# Designing a minibinder against a TraR/DksA zinc finger protein

The binder covered a surface of helices and loops on the TraR/DksA C4-type zinc finger protein from Sulfurovum sp., where hydrophobic side chains lay among acidic and basic ones. Every structure and outcome described here was computed, and none came from a measurement.

Target sequence: MLNTKLEKDRLSIKTKLDKELIQTNAQIEELGSFADVVSPESSLGDVISFDPMNKEEVCQRELKRAYIRKRKLLFMLEHLEDISSFLCNVCGKEIAIERLLLMPKAGRCGDCATAS

Starting binder, 93 residues: SVDFSKFSSLNKAKAAMDVFVIALQVMQKYGVPDALSKALRIGREGKKVIENGTLEELEKVIREANKGLDEPLSEKIVKEIMKYVRKGAERLQ

Predicted complex (target, then binder):
Amino acid sequence: MLNTKLEKDRLSIKTKLDKELIQTNAQIEELGSFADVVSPESSLGDVISFDPMNKEEVCQRELKRAYIRKRKLLFMLEHLEDISSFLCNVCGKEIAIERLLLMPKAGRCGDCATAS
Amino acid sequence: SVDFSKFSSLNKAKAAMDVFVIALQVMQKYGVPDALSKALRIGREGKKVIENGTLEELEKVIREANKGLDEPLSEKIVKEIMKYVRKGAERLQ
């Protein structure tokens, strides 16, 4: 019975990780399409922006961040055998993937962390 | 007033990048949650119009994309995005 629950938890978390990975891959593809404008010969007449950062640099920065997110998701998928790191040590519920992306060793879900 | 169908392929691509980058930067200025996802959606819809549309149609599509968000951007934020998008489009014209 307990092993069956752990297997169900593992499948649930894997499904969420797979969904996040698909979304991140789609973001990488879209960001790449915007970043393809970037070259010295094609950078004529930059658009005025309130941020002094070059728009090409903004696209590249976000692309790098998306690749880092992808790497973290792949690492979580590879370590799904250690299911306890994905579950709240107080209530036993899944820790949100976004929380684990920021704090890989969070230990508690958002609700238990804020309950003092 | 701006007719994107008359832009070169390069300037169409620059205009599309501007929509995405400006939306992202304005949203980040105001601390909008999920700014990247929202800016990508706005940029995707804007890119479609930039192929053969006008600045007026672009504004309409940006506002329609905004209405489709779970948490739409305020009118102040949309106006600020359009201010810079308009300036960029006129400069590329």
């Amino acid at each position: 019975m307990l092993n069956t629950k752990l297997e169900k938890d593992r499948l649930s978390i894997k499904t969420k990780l797979d969904k996040e990975l698909i979304q991140t891959n789609a973001q990488i593809e879209e960001l790449g399409s915007f970043a393809d404008v970037v070259s010295p010969e094609s950078s004529l007449g930059d658009v005025i922006s309130f941020d002094p950062m070059n728009k090409e640099e903004v696209c590249q920065r976000e692309l790098k961040r998306a690749y880092i997110r992808k790497r973290k998701l792949l690492f979580m998928l590879e370590h799904l055998e250690d299911i306890s790191s994905f579950l709240c040590n107080v209530c036993g519920k899944e820790i949100a993937i976004e929380r684990l992306l920021l704090m890989p060793k969070a230990g508690r879900c958002g609700d238990c962390a804020t309950a003092s | 007033s701006v007719d994107f169908s008359k832009f070169s392929s390069l300037n169409k691509a620059k205009a599309a990048m501007d929509v995405f980058v400006i939306a992202l930067q304005v949203m980040q200025k105001y601390g909008v949650p999920d700014a990247l996802s929202k800016a990508l959606r706005i940029g995707r819809e804007g890119k479609k119009v930039i192929e053969n549309g006008t600045l007026e149609e672009l504004e309409k599509v940006i506002r329609e994309a905004n209405k489709g968000l779970d948490e739409p951007l305020s009118e102040k934020i949309v106006k600020e995005i359009m201010k810079y998008v308009r300036k960029g489009a006129e400069r590329l014209q």

Each mutant was made from the reference, the best design so far, and compared with it. Substitutions were always in the binder and were carried forward only when a mutant became the new reference.

## 1. K14→A and Q25→H

In binder helix 1, K14 grazed target V37, while Q25 lay against target F50 and hydrogen-bonded to D51. The pair was predicted to be neutral. A14 made only light contacts, and H25 rested on target I48, F50 and D51 without the hydrogen bond. Added packing may have offset that loss.

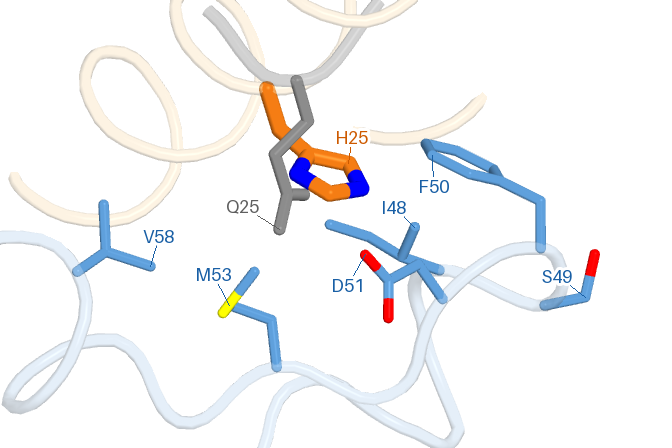
Q25→H near target I48, F50 and D51, with the old side chain gray, the new one orange and target residues blue. Each close-up shows one of several predicted models, with close polar atoms joined by dashes; the text counts only contacts that most of the models share.

## 2. V21→I and L36→H

V21 in helix 1 sat against target K55 and V58, and L36 in helix 2 met target E62. Predicted affinity decreased sharply. The binder could not be placed reliably, so its new contacts were unknown. Crowding at position 21 or polarity at position 36 could have been responsible.

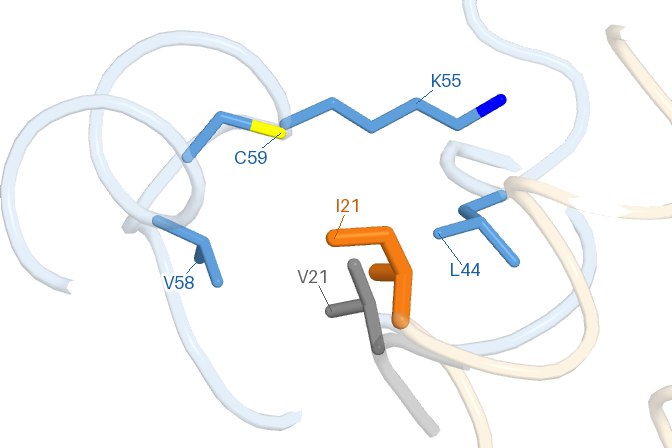
V21→I beside target L44, K55, V58 and C59.

## 3. G88→A

G88 in helix 4 had no consistent contact with the target. Alanine was predicted to be harmless here, though no improvement. Its methyl group only brushed target V47, and some helix 1 contacts shifted with no apparent net effect.

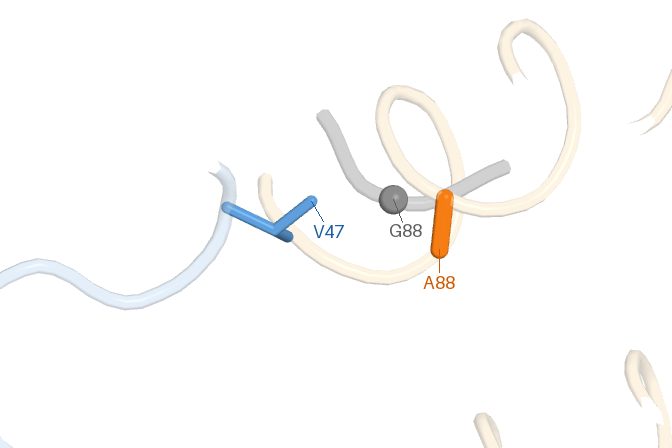
G88→A beside target V47.

## 4. K14→W and A16→W

In helix 1, K14 and A16 lightly touched target V37 and F34, respectively. This mutant was expected to be a much weaker binder. No dependable model of the complex emerged. One or both tryptophans may have been too large for the available space.

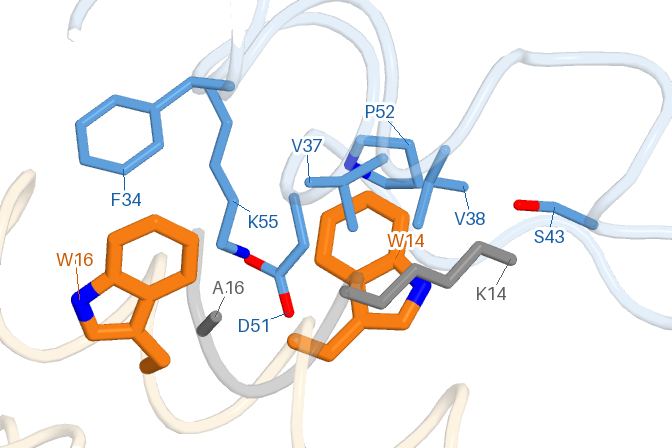
K14→W and A16→W with target residues including F34, V37 and K55.

## 5. D18→E

D18 in helix 1 rested against target K55. The substitution was predicted to be beneficial, and the mutant became the reference. E18 kept that contact, while binder M17 gained packing against target F34 and binder Q25 lost its packing against target D51. The longer acid may have suited the lysine better, although the contacts did not clearly explain the gain.

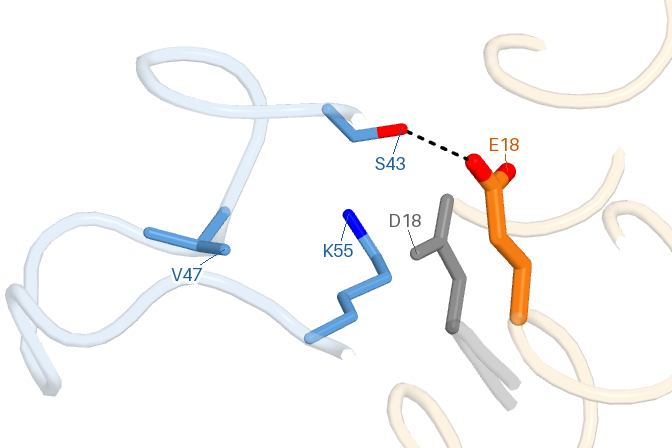
D18→E near target S43, V47 and K55.

## 6. Q25→E

In the new reference, binder Q25 only skimmed target V58. Predicted affinity was essentially unchanged with glutamate. E25 made glancing contacts with target F50 and V58, suggesting that the added charge found little to engage.

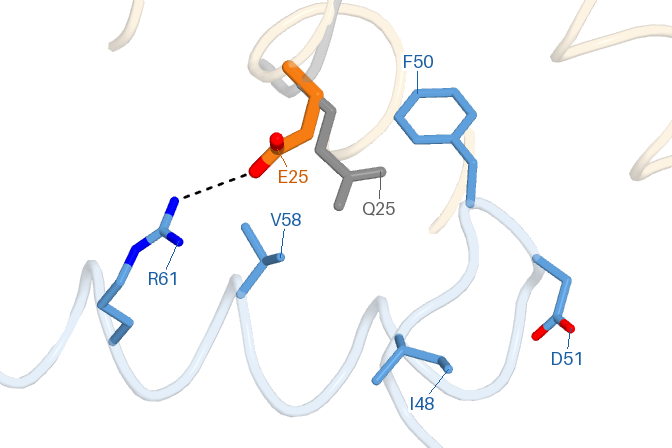
Q25→E among target F50, D51, V58 and R61.

## 7. F20→I

F20 in helix 1 nestled against target L31, F34 and C59. Isoleucine was predicted to be strongly deleterious, and the binder's placement became uncertain. Since both residues are hydrophobic, this patch probably needed the reach and flat shape of the aromatic ring.

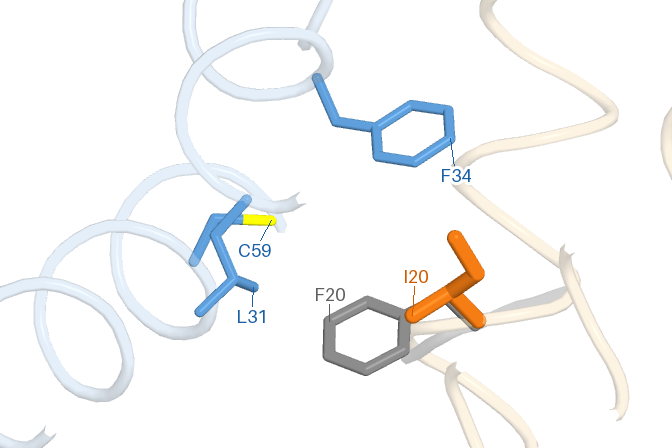
F20→I beside target L31, F34 and C59.

## 8. V21→F and R91→K

Binder V21 contacted target K55 and V58, whereas R91 in helix 4 had no stable partner. The pair was predicted to be very harmful, and no reliable binding arrangement was found. As in mutant 2, a larger residue at position 21 may have crowded the interface, but neither mutant tested that position alone.

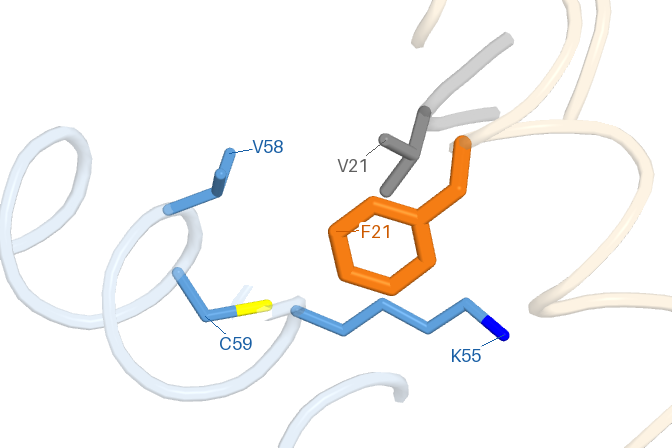
V21→F next to target K55, V58 and C59.

## 9. L24→Q

L24 in helix 1 leaned on target E62. Predicted affinity decreased with glutamine. Q24 preserved the contact and even added a hydrogen bond to the same glutamate. A polar group must shed water to enter an interface, and the new bond may not have repaid that cost.

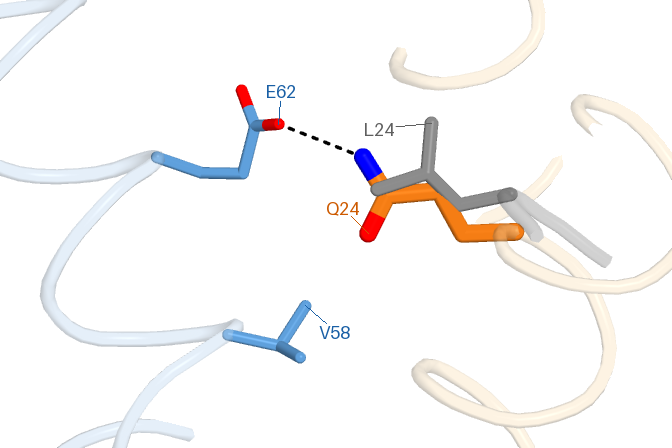
L24→Q near target V58 and E62.

## 10. A16→E and I22→R

In helix 1, A16 grazed target F34 and I22 lay against target K55. The mutant was expected to be a far weaker binder. E16 still made little contact, while R22 put a positive charge close to target K55. Binder L40 also lost its packing against target L31 and F34. Charge repulsion and lost packing plausibly outweighed gains such as a salt bridge from binder E18 to target K55, though neither substitution could be blamed individually.

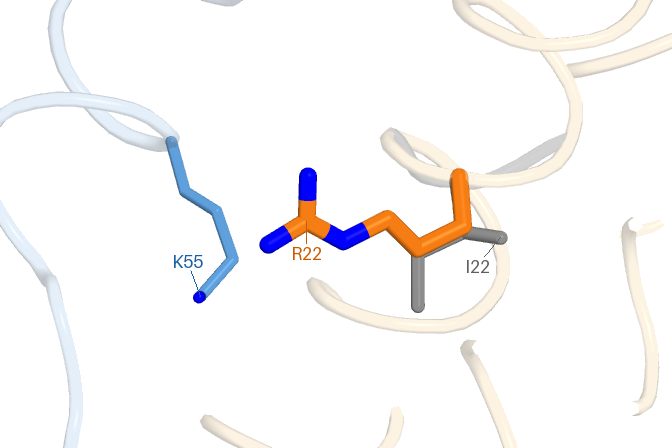
I22→R beside target K55, with the old binder superimposed on the new pose.

## 11. Q25→Y

Binder Q25 had only its light contact with target V58. Tyrosine was predicted to be deleterious. Y25 reached target M53, a contact that did not explain the decline. Since histidine and glutamate had appeared in neutral mutants, the larger ring may have exceeded the room available.

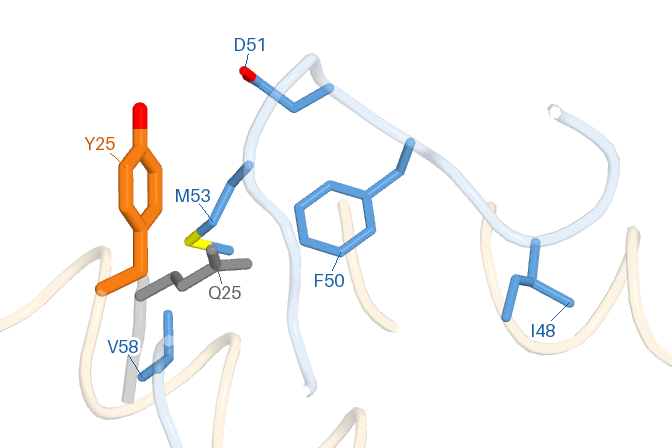
Q25→Y among target F50, D51, M53 and V58.

## 12. Q28→R

Q28 in helix 1 brushed target R61 and E62. Arginine was predicted to be helpful and joined E18 in the reference. R28 formed a salt bridge with target E62, which apparently outweighed its closeness to the positive charge of target R65.

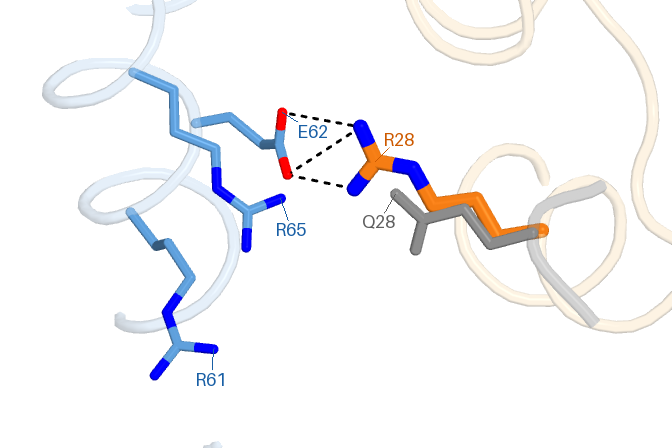
Q28→R near target R61, E62 and R65.

## 13. M17→Q and L24→M

In helix 1, M17 contacted target F34, V37, K55 and C59, and L24 contacted target E62. Predicted affinity increased, and both substitutions entered the reference. Q17 hydrogen-bonded to the backbone of target F34 while staying against V37 and K55. M24 spanned target V58 and E62. Elsewhere, binder E18 gained a salt bridge with target K55, and binder V21 reached target L44. The backbone bond, the wider nonpolar packing or both may have helped, but their contributions were not separated.

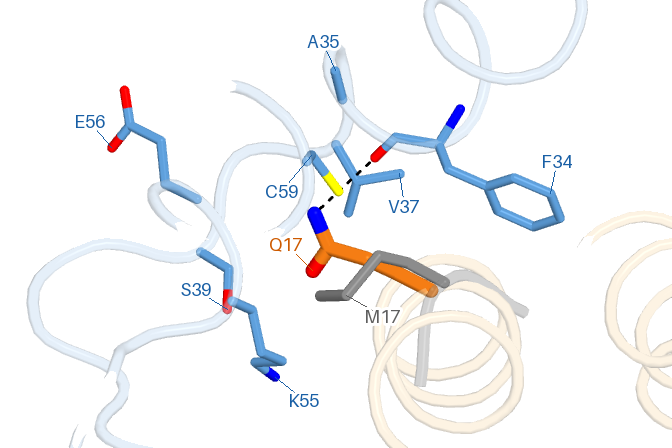
M17→Q among target F34, V37, K55 and C59.

## 14. E80→D

E80 in helix 4 made marginal contact with target F50. The shorter acid was predicted to be harmful. D80 had no lasting contact, and binder V21, I22 and M24 lost packing against target L44, I48 and V58, respectively. The change may have acted indirectly by altering how helix 1 was seated.

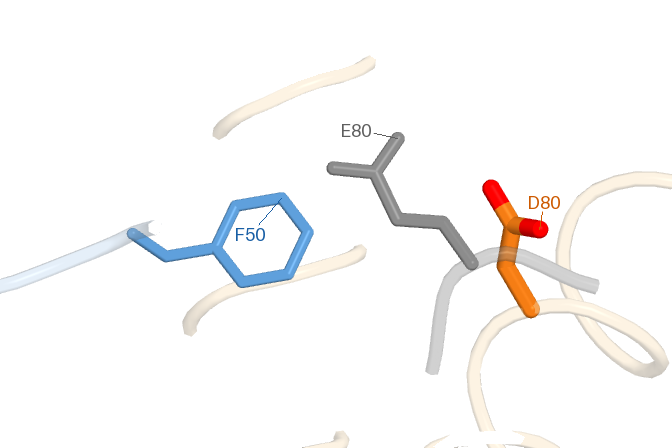
E80→D beside target F50.

## 15. G88→A

In this reference, binder G88 lay just within reach of target V47. Predicted affinity decreased with alanine, unlike in mutant 3. A88 had no consistent partner, binder V21 and I22 lost packing against target L44 and I48, and binder Q25 lost a hydrogen bond to target D51. The methyl group may have fitted the earlier interface but disturbed this one, a reminder that tolerance can depend on the rest of the design.

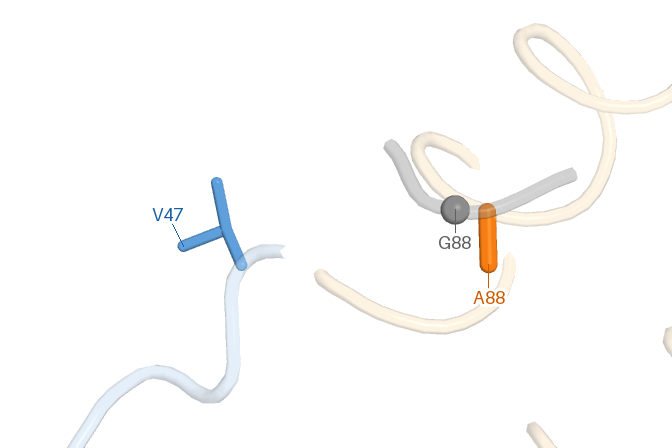
G88→A near target V47.

## 16. L40→A

L40 in helix 2 lay across target Q27, E30 and F34. Alanine was predicted to be severely deleterious, and the complex could not be modelled with confidence. Trimming leucine to a methyl group probably removed packing that held helix 2 against the target.

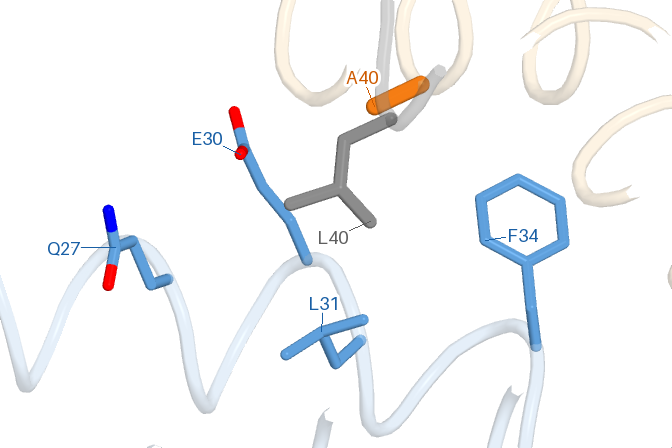
L40→A beside target Q27, E30, L31 and F34.

## 17. K87→R

K87 in helix 4 rested on target V47. The substitution was predicted to be neutral, so the reference stayed. R87 kept the contact and added a hydrogen bond to the backbone of target V47, which perhaps did little more than replace a bond to water.

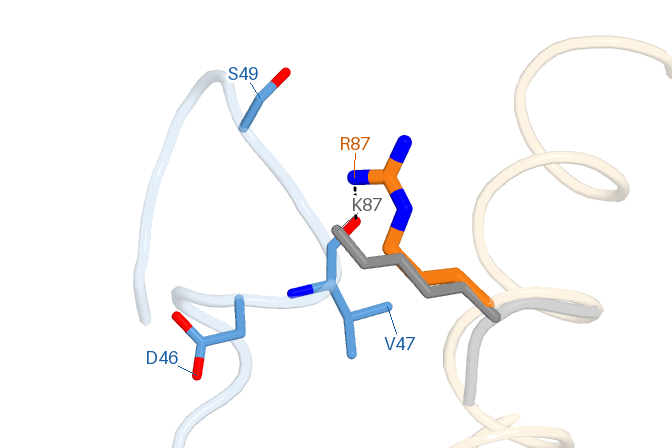
K87→R near target D46, V47 and S49.

## The final design and what the target wanted

Mutant 13 was the best design overall. It carried M17→Q, D18→E, L24→M and Q28→R, had a confidently predicted interface, and was expected to be a much stronger binder than the starting design.

Final sequence: SVDFSKFSSLNKAKAAQEVFVIAMQVMRKYGVPDALSKALRIGREGKKVIENGTLEELEKVIREANKGLDEPLSEKIVKEIMKYVRKGAERLQ

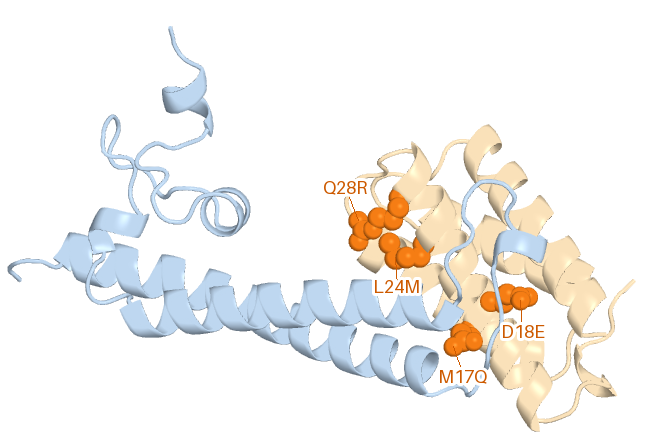
The final complex, with the target pale blue, the binder pale orange and side chains that differ from the start as orange spheres.

The predictions favored a hydrophobic center, with an aromatic ring at binder position 20 against target L31, F34 and C59, and leucine at position 40 against target F34. They also favored a nonpolar side chain at binder position 24. Valine at 21 and isoleucine at 22 appeared worth keeping, and glutamine at 17 offered a bond to the target backbone, although these three were tested only in paired substitutions.

Around this center, the predictions favored long, complementary charged side chains: binder E18 facing target K55, and binder R28 facing target E62. In the final model, binder R44 and R91 also paired with target E30 and D46, while binder Y84 and K87 covered target V47. Binder E80 and G88 were best left alone in the final design, despite their sparse contacts.

The predictions argued against shrinking binder F20 or L40, or placing glutamine at 24 or tyrosine at 25. Less certainly, they disfavored extra bulk at 21, tryptophans at 14 and 16 together, and a positive charge beside target K55.